# Nanobody designs against a putative endonuclease from Xanthomonadales

Target sequence: MTISTQPAAAHTTKPLKSWCVYLIECRNGSYYAGITNRLDARYAAHVAGRGARYTRANPPLRLLGFRSFPDRSSASRAEWQIKQLPREKKLQFLES

Starting nanobody (both chains numbered sequentially): QVQLVESGGGLVQAGGSLRLSCVVSGSISDYDFIGWYRQAPGKQRELVAAITSVGHRSYVDSVKGRFTISKDNAKKTVYLQMNSLKPEDTADYFCNLNRFRGDPLNVWGQGTQVTVSS

Co-folded model of the target and the binder:
Amino acid sequence: MTISTQPAAAHTTKPLKSWCVYLIECRNGSYYAGITNRLDARYAAHVAGRGARYTRANPPLRLLGFRSFPDRSSASRAEWQIKQLPREKKLQFLES
Amino acid sequence: QVQLVESGGGLVQAGGSLRLSCVVSGSISDYDFIGWYRQAPGKQRELVAAITSVGHRSYVDSVKGRFTISKDNAKKTVYLQMNSLKPEDTADYFCNLNRFRGDPLNVWGQGTQVTVSS
Repeated sequence: MTISTQPAAAHTTKPLKSWCVYLIECRNGSYYAGITNRLDARYAAHVAGRGARYTRANPPLRLLGFRSFPDRSSASRAEWQIKQLPREKKLQFLES
Repeated sequence: QVQLVESGGGLVQAGGSLRLSCVVSGSISDYDFIGWYRQAPGKQRELVAAITSVGHRSYVDSVKGRFTISKDNAKKTVYLQMNSLKPEDTADYFCNLNRFRGDPLNVWGQGTQVTVSS
């Protein structure tokens, strides 16, 4: 029997996950976009001030949503795309 | 202590449908993230679907168009409608409520088994 080798990531036996682009509304009214394969942990880090320079300076107000992708490469391309959009178009991007 | 109880799992033929329910002992309107996860035998737990505090609903690619997450705040219940079920959807399904701000709280249910036979 041949087995597929899908080892756990660097974290302790965390689930194999699709990647996502997520969007945070910051307290200054701006939107912050990022990618992750562990959305709950990543958003918690942003809330705790351990996420990114931008969200330390402009704390998260709420998680607006996310859009799933099959791998990191496709999520990275989507992150670039959402960052190019005007603020008012960013949430619509997550709904595609 | 907030408690979650999942129900609605069972054995179903491929192509069939099931509706999962997650009944919560308290309000569900104070959470940043309401999600369904699943864990197949020998595999790691994975996100399936979620609702954010602004009502945005998202799904992993493998269930898009087949599964629908919803909630009813008055009934303190979260749902997962699963249509066009496939054998690869066989897993334990877990409801999750997560609040990251204020008084943080991360709550899981005990799960409900879904088995899809071919």

Every structure and binding outcome here was predicted by computation, and none was measured.

## 1. F33L

Against the starting sequence, the F33L variant won on predicted affinity. In the binder's CDR1, phenylalanine and leucine both packed against target Leu39. The pose shifted, and the binder's framework Gln44 lost touch with target Pro15. These contacts did not explain the gain. F33L became the parent sequence, the best design so far and the base for further replacements.

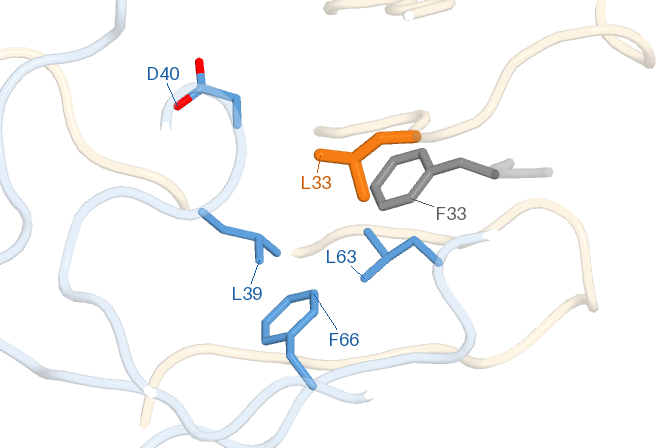
F33L near target Leu39, Asp40, Leu63 and Phe66, with the old side chain gray, the new one orange and target residues blue. Only one of the repeated predictions is pictured each time, with dashes for its possible hydrogen bonds; the text goes by what most predictions agree on, which may be fewer bonds.

## 2. S58W

Given S58W, the design was expected to bind more tightly than the parent sequence. In CDR2, Ser58 had rested against target Phe66 and hydrogen-bonded to its backbone. Trp58 lost that bond but packed on both Phe66 and Ser68 and hydrogen-bonded to the latter. Its broad ring probably covered this target strand better, outweighing the contact that binder Leu47 lost with Phe66 as the pose moved. S58W was carried forward.

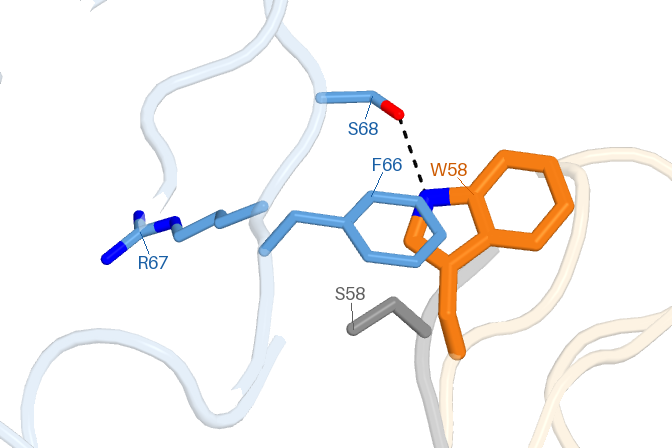
S58W beside target Phe66, Arg67 and Ser68.

## 3. L33W

The binding outlook for L33W was likely neutral relative to the parent sequence. Binder Leu33 now only grazed target Leu63 and Phe66, whereas tryptophan packed against Asp40 and Leu63. Binder Asp32 gained a hydrogen bond to target Tyr43, but binder Thr52 lost its packing on Leu63. The gains and losses may have cancelled, and leucine stayed.

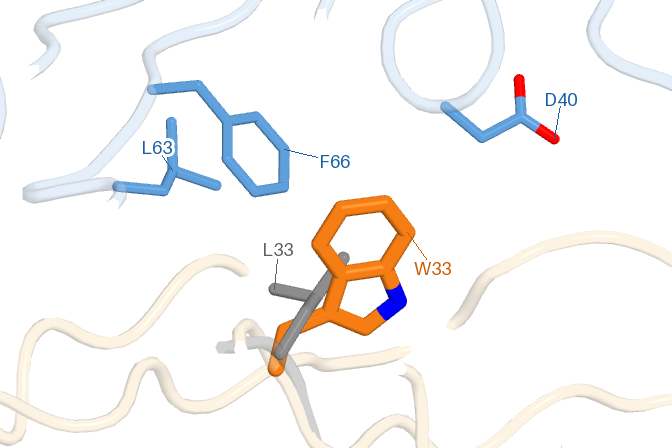
L33W among target Asp40, Leu63 and Phe66.

## 4. D32G+F100L

The binder carrying D32G+F100L greatly underperformed the parent sequence in modelled binding. Asp32 in CDR1 had leaned on target Tyr43, while Phe100 in CDR3 had covered Asp40, Tyr43, Ala44 and Val47 on a target helix. In the shifted pose, glycine made no lasting contact and leucine merely brushed target Arg62. Uncovering the helix was a plausible cause, though neither replacement could be blamed alone. Both were dropped.

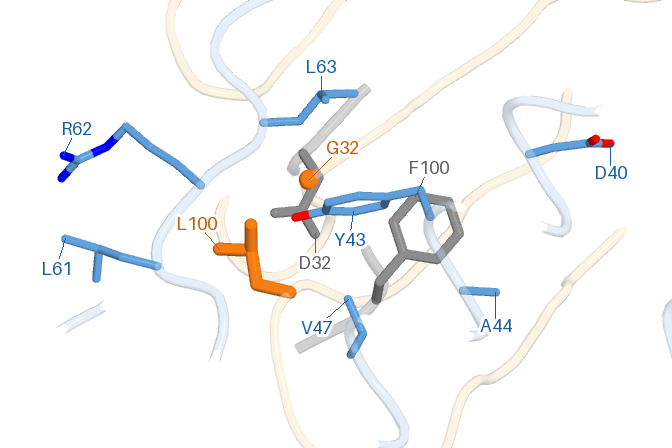
D32G+F100L with target Asp40, Tyr43, Ala44, Val47 and Leu61 to Leu63.

## 5. T52Q

According to the prediction, T52Q made the binder far worse than the parent sequence at holding the target. Thr52 in CDR2 had packed against target Leu63 and Leu64 and hydrogen-bonded to the Leu64 backbone. With glutamine, no reliable pose emerged. Its longer side chain perhaps could not place a polar group so close to the strand. Threonine was retained.

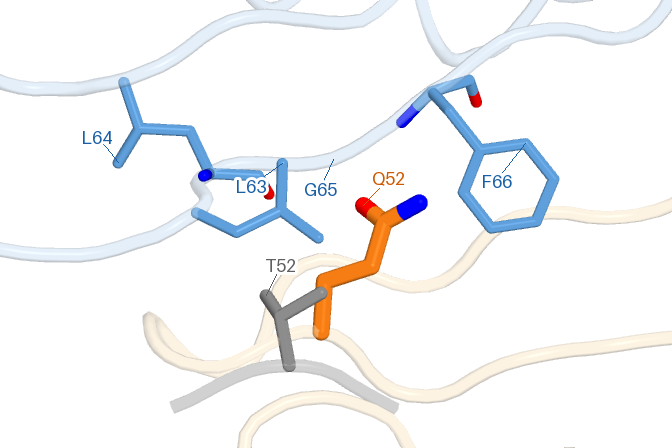
T52Q at target Leu63, Leu64, Gly65 and Phe66.

## 6. R101Y

Against the parent sequence, R101Y lost heavily on predicted affinity. Arg101 in CDR3 had packed on target Val47 and Leu61, despite lying near the like charge of target Arg27. Tyrosine kept that packing, added Tyr43 and Pro60, and hydrogen-bonded to the backbone of Pro60 and Leu61. However, the pose shifted, and binder Asp32, Val54 and His56 lost their packing on target Tyr43, Arg62 and Leu64, respectively. A better local fit seemed to come at the expense of the other loops, so arginine stayed.

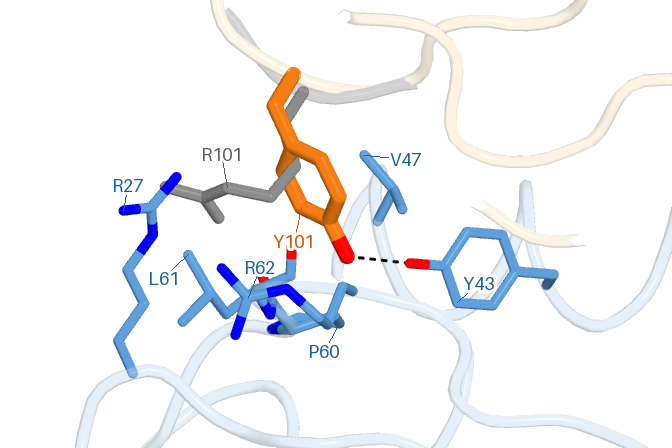
R101Y with target Arg27, Tyr43, Val47, Pro60, Leu61 and Arg62.

## 7. H56L

Given H56L, the design was expected to bind about as well as the parent sequence. His56 in CDR2 had lain against target Leu64 and Gly65, and leucine extended that contact to Leu91 and Glu95 on a nearby helix. As the pose adjusted, binder Asp32 gained a hydrogen bond to target Tyr43, while binder Val54 left target Arg62. The site apparently accepted an aliphatic side chain without net benefit, and H56L was not kept.

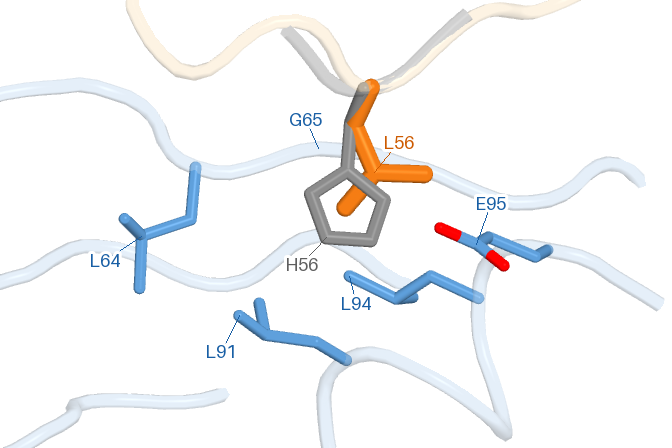
H56L near target Leu64, Gly65, Leu91, Leu94 and Glu95.

## 8. N98R

The binding outlook for N98R was likely positive. In the parent sequence, Asn98 in CDR3 had made no consistent contact with the target. Arginine formed a salt bridge with target Asp40, accompanied by a shift in pose. A long, positively charged side chain probably helped by reaching an acidic group that asparagine had left unpaired. N98R was carried forward.

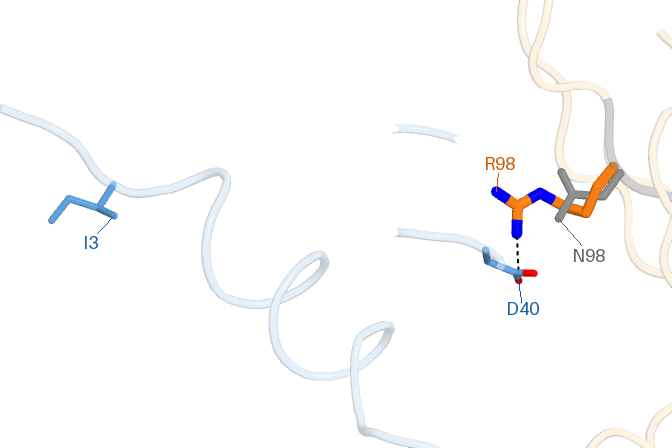
N98R with target Ile3 and Asp40.

## 9. S53Y+H56V

The binder carrying S53Y+H56V outperformed the parent sequence in modelled binding. In CDR2, Ser53 had only skimmed target Arg62 and Leu63, whereas tyrosine packed against Arg62, a favorable partner for an aromatic ring. His56 had by now been touching target Gly65, Phe66 and Leu94, with a hydrogen bond to the Leu94 backbone. Valine settled instead on Leu64, Gly65 and Leu91, a largely nonpolar patch.

The pose moved, and binder Asp32 gained hydrogen bonds to target Tyr43 and the Leu63 backbone, while binder Arg101 left target Val47. The credit could not be divided between the replacements, and both entered the parent sequence.

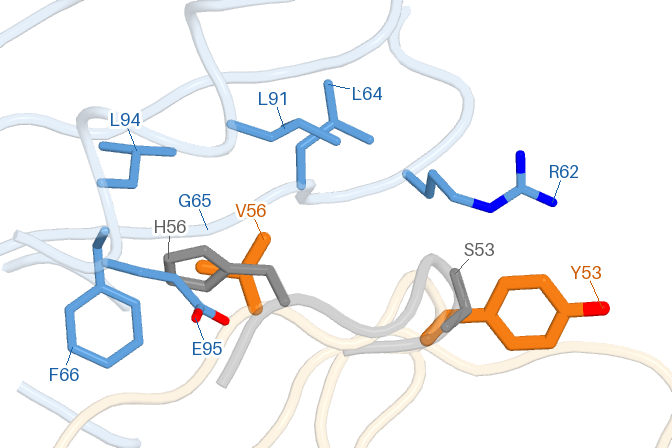
S53Y+H56V with target Arg62, Leu64 to Phe66, Leu91, Leu94 and Glu95.

## 10. R57N+R98F

According to the prediction, R57N+R98F held the target far less well than the parent sequence. Arg57 in CDR2 had engaged target Glu95 through a salt bridge and a hydrogen bond from its own backbone, while asparagine made only glancing contact with Phe66 and Glu95. Binder Arg98 was only marginally in touch with target Asp40 in this parent, and phenylalanine found no steady partner. Removing positive charges near acidic residues may have hurt, but their separate effects were unresolved. Neither replacement was kept.

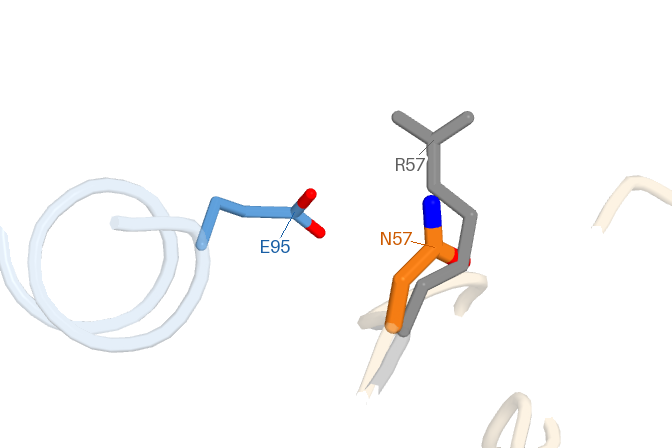
The R57N replacement beside target Glu95.

## 11. T52G

Against the parent sequence, T52G lost by a wide margin on predicted affinity. Glycine gave up both the packing and the hydrogen bond that threonine had made with target Leu64. The pose shifted, and binder Phe100 came away from target Ala44. Together with the glutamine result, this suggested that the position needed a short side chain able to bond to the target backbone. Thr52 remained.

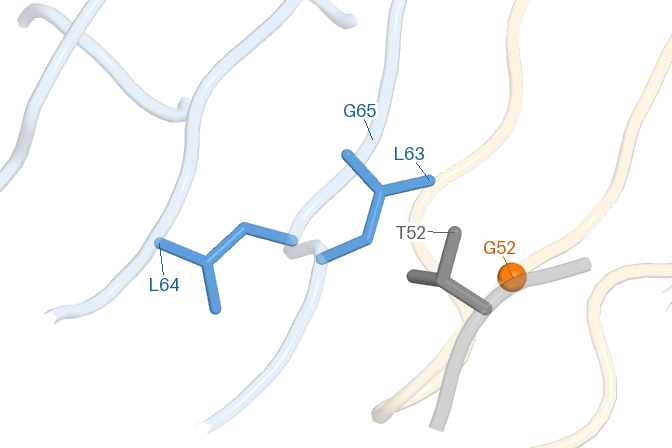
T52G beside target Leu63, Leu64 and Gly65.

## 12. R57P

Given R57P, the design was expected to equal the parent sequence in binding. Proline, which has neither a charge nor a backbone NH, replaced the salt bridge and hydrogen bond to target Glu95 with simple packing. Binder Leu33 also gained contact with target Phe66. The salt bridge therefore looked dispensable, hinting without proof that R98F had mattered in design 10. The parent sequence was unchanged.

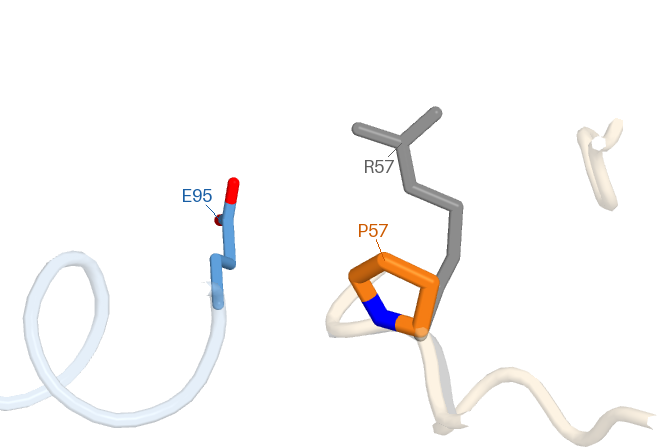
R57P next to target Glu95.

## 13. F100Y

The binding outlook for F100Y was likely negative relative to the parent sequence. Tyrosine preserved phenylalanine's packing on target Asp40, Tyr43 and Ala44 and added a hydrogen bond to Asp40, but binder Asp32 lost its packing on target Leu63. The new bond may not have repaid the cost of taking a hydroxyl out of water and fitting it against the helix. Phenylalanine was retained.

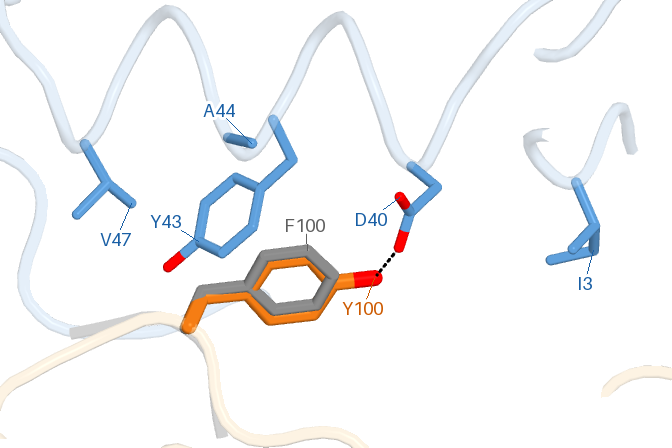
F100Y with target Ile3, Asp40, Tyr43, Ala44 and Val47.

## 14. T52I

The binder carrying T52I fell far below the parent sequence in modelled binding, and no dependable pose was found. Isoleucine is branched like threonine, but is larger and lacks the hydroxyl, so it could not make the same hydrogen bond to the backbone of target Leu64. Nonpolar bulk appeared to be no substitute for that compact polar fit. T52I was discarded.

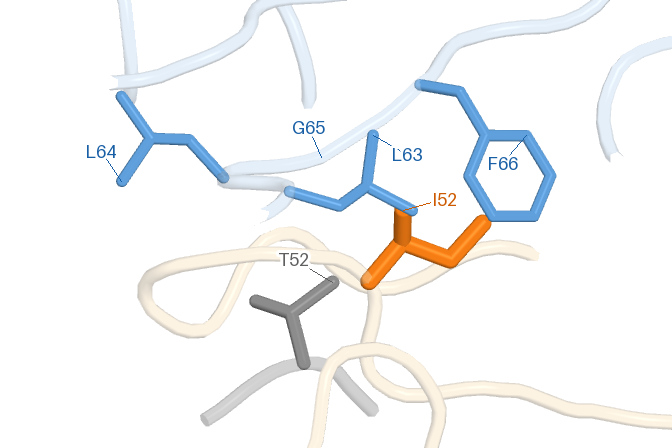
T52I laid onto the earlier design's pose, beside target Leu63 to Phe66.

## 15. L33D

According to the prediction, L33D made the binder much worse than the parent sequence at holding the target. Leu33 had only lightly touched target Phe66, yet aspartate left the binder without a trustworthy pose. Phenylalanine, leucine and tryptophan had all been accommodated here, so a negative charge beside this nonpolar surface was a likely problem. Leucine stayed.

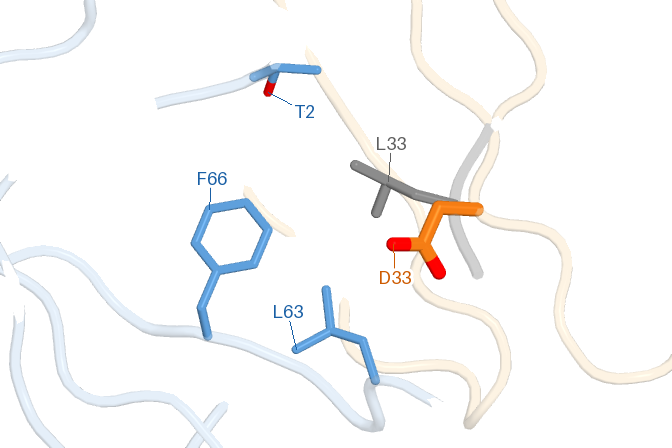
L33D laid onto the earlier design's pose, near target Thr2, Leu63 and Phe66.

## 16. R98P

Against the parent sequence, R98P lost badly on predicted affinity and gave no convincing pose. Arginine's faint contact with target Asp40 could hardly account for so large a drop. Besides removing the charge, proline restricts the backbone and may have distorted CDR3, the loop that also presents binder Phe100 and Arg101. The replacement was rejected.

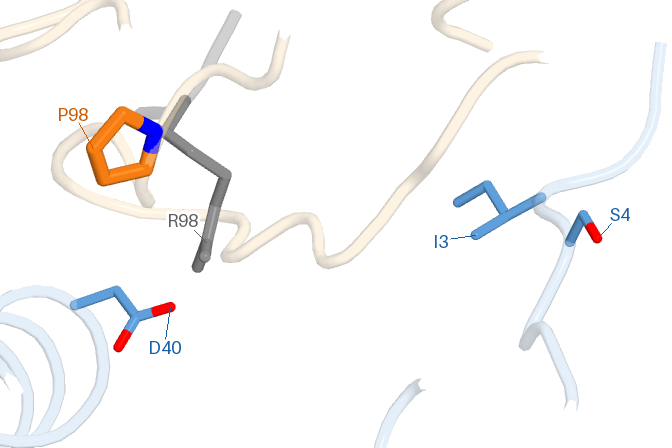
R98P with target Ile3, Ser4 and Asp40.

## 17. R98K

Given R98K, the design was expected to match the parent sequence in binding. Lysine formed a salt bridge with target Asp40, which arginine had only grazed, and binder Leu33 gained packing on target Phe66. The tie suggested that either long, positively charged side chain could serve here. Arginine was kept.

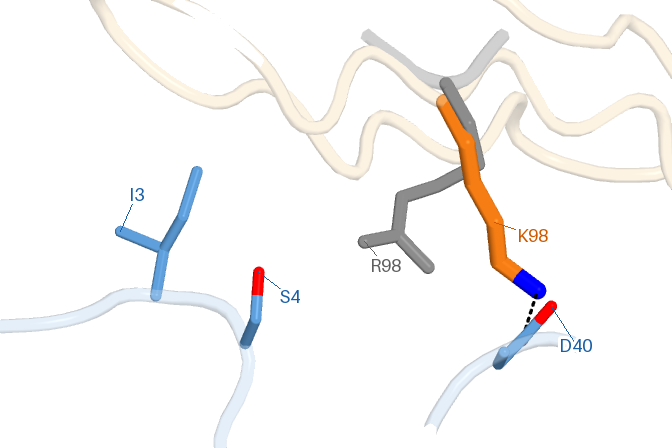
R98K with target Ile3, Ser4 and Asp40.

## The best design

Design 9 was the best overall, combining F33L+S53Y+H56V+S58W+N98R. It was predicted to bind far better than the starting nanobody, with a confidently modelled interface.

Final sequence: QVQLVESGGGLVQAGGSLRLSCVVSGSISDYDLIGWYRQAPGKQRELVAAITYVGVRWYVDSVKGRFTISKDNAKKTVYLQMNSLKPEDTADYFCNLRRFRGDPLNVWGQGTQVTVSS

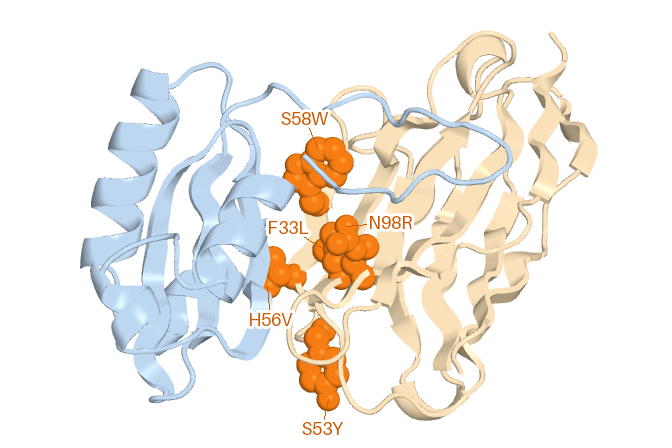
The final complex, with the target pale blue, the binder pale orange and side chains that differ from the start as orange spheres.

## What the predictions favored for this target

The interface centered on the target's Leu61 to Ser68 stretch and the helix bearing Asp40, Tyr43 and Ala44. Along the strand, the predictions favored binder Thr52 bonded to the Leu64 backbone and a broad Trp58 over Phe66 and Ser68. Binder Tyr53 against target Arg62 and Val56 against Leu64 and Leu91 were favored as a pair.

On the helix side, the models preferred binder Phe100 and an arginine or lysine at 98 near target Asp40. Binder Asp32 linked target Tyr43 to Leu63, though it was never replaced alone, and binder Arg101 held target Leu61. Binder position 33 did best with nonpolar leucine or tryptophan, while 57 tolerated proline. Framework contacts with target Thr12 to Lys14 went untested.

The replacements to avoid were glutamine, glycine or isoleucine at binder position 52, aspartate at 33, proline at 98 and tyrosine at 100 or 101, along with D32G+F100L and R57N+R98F. Extra local contacts did not improve predicted binding unless the rest of the interface held up.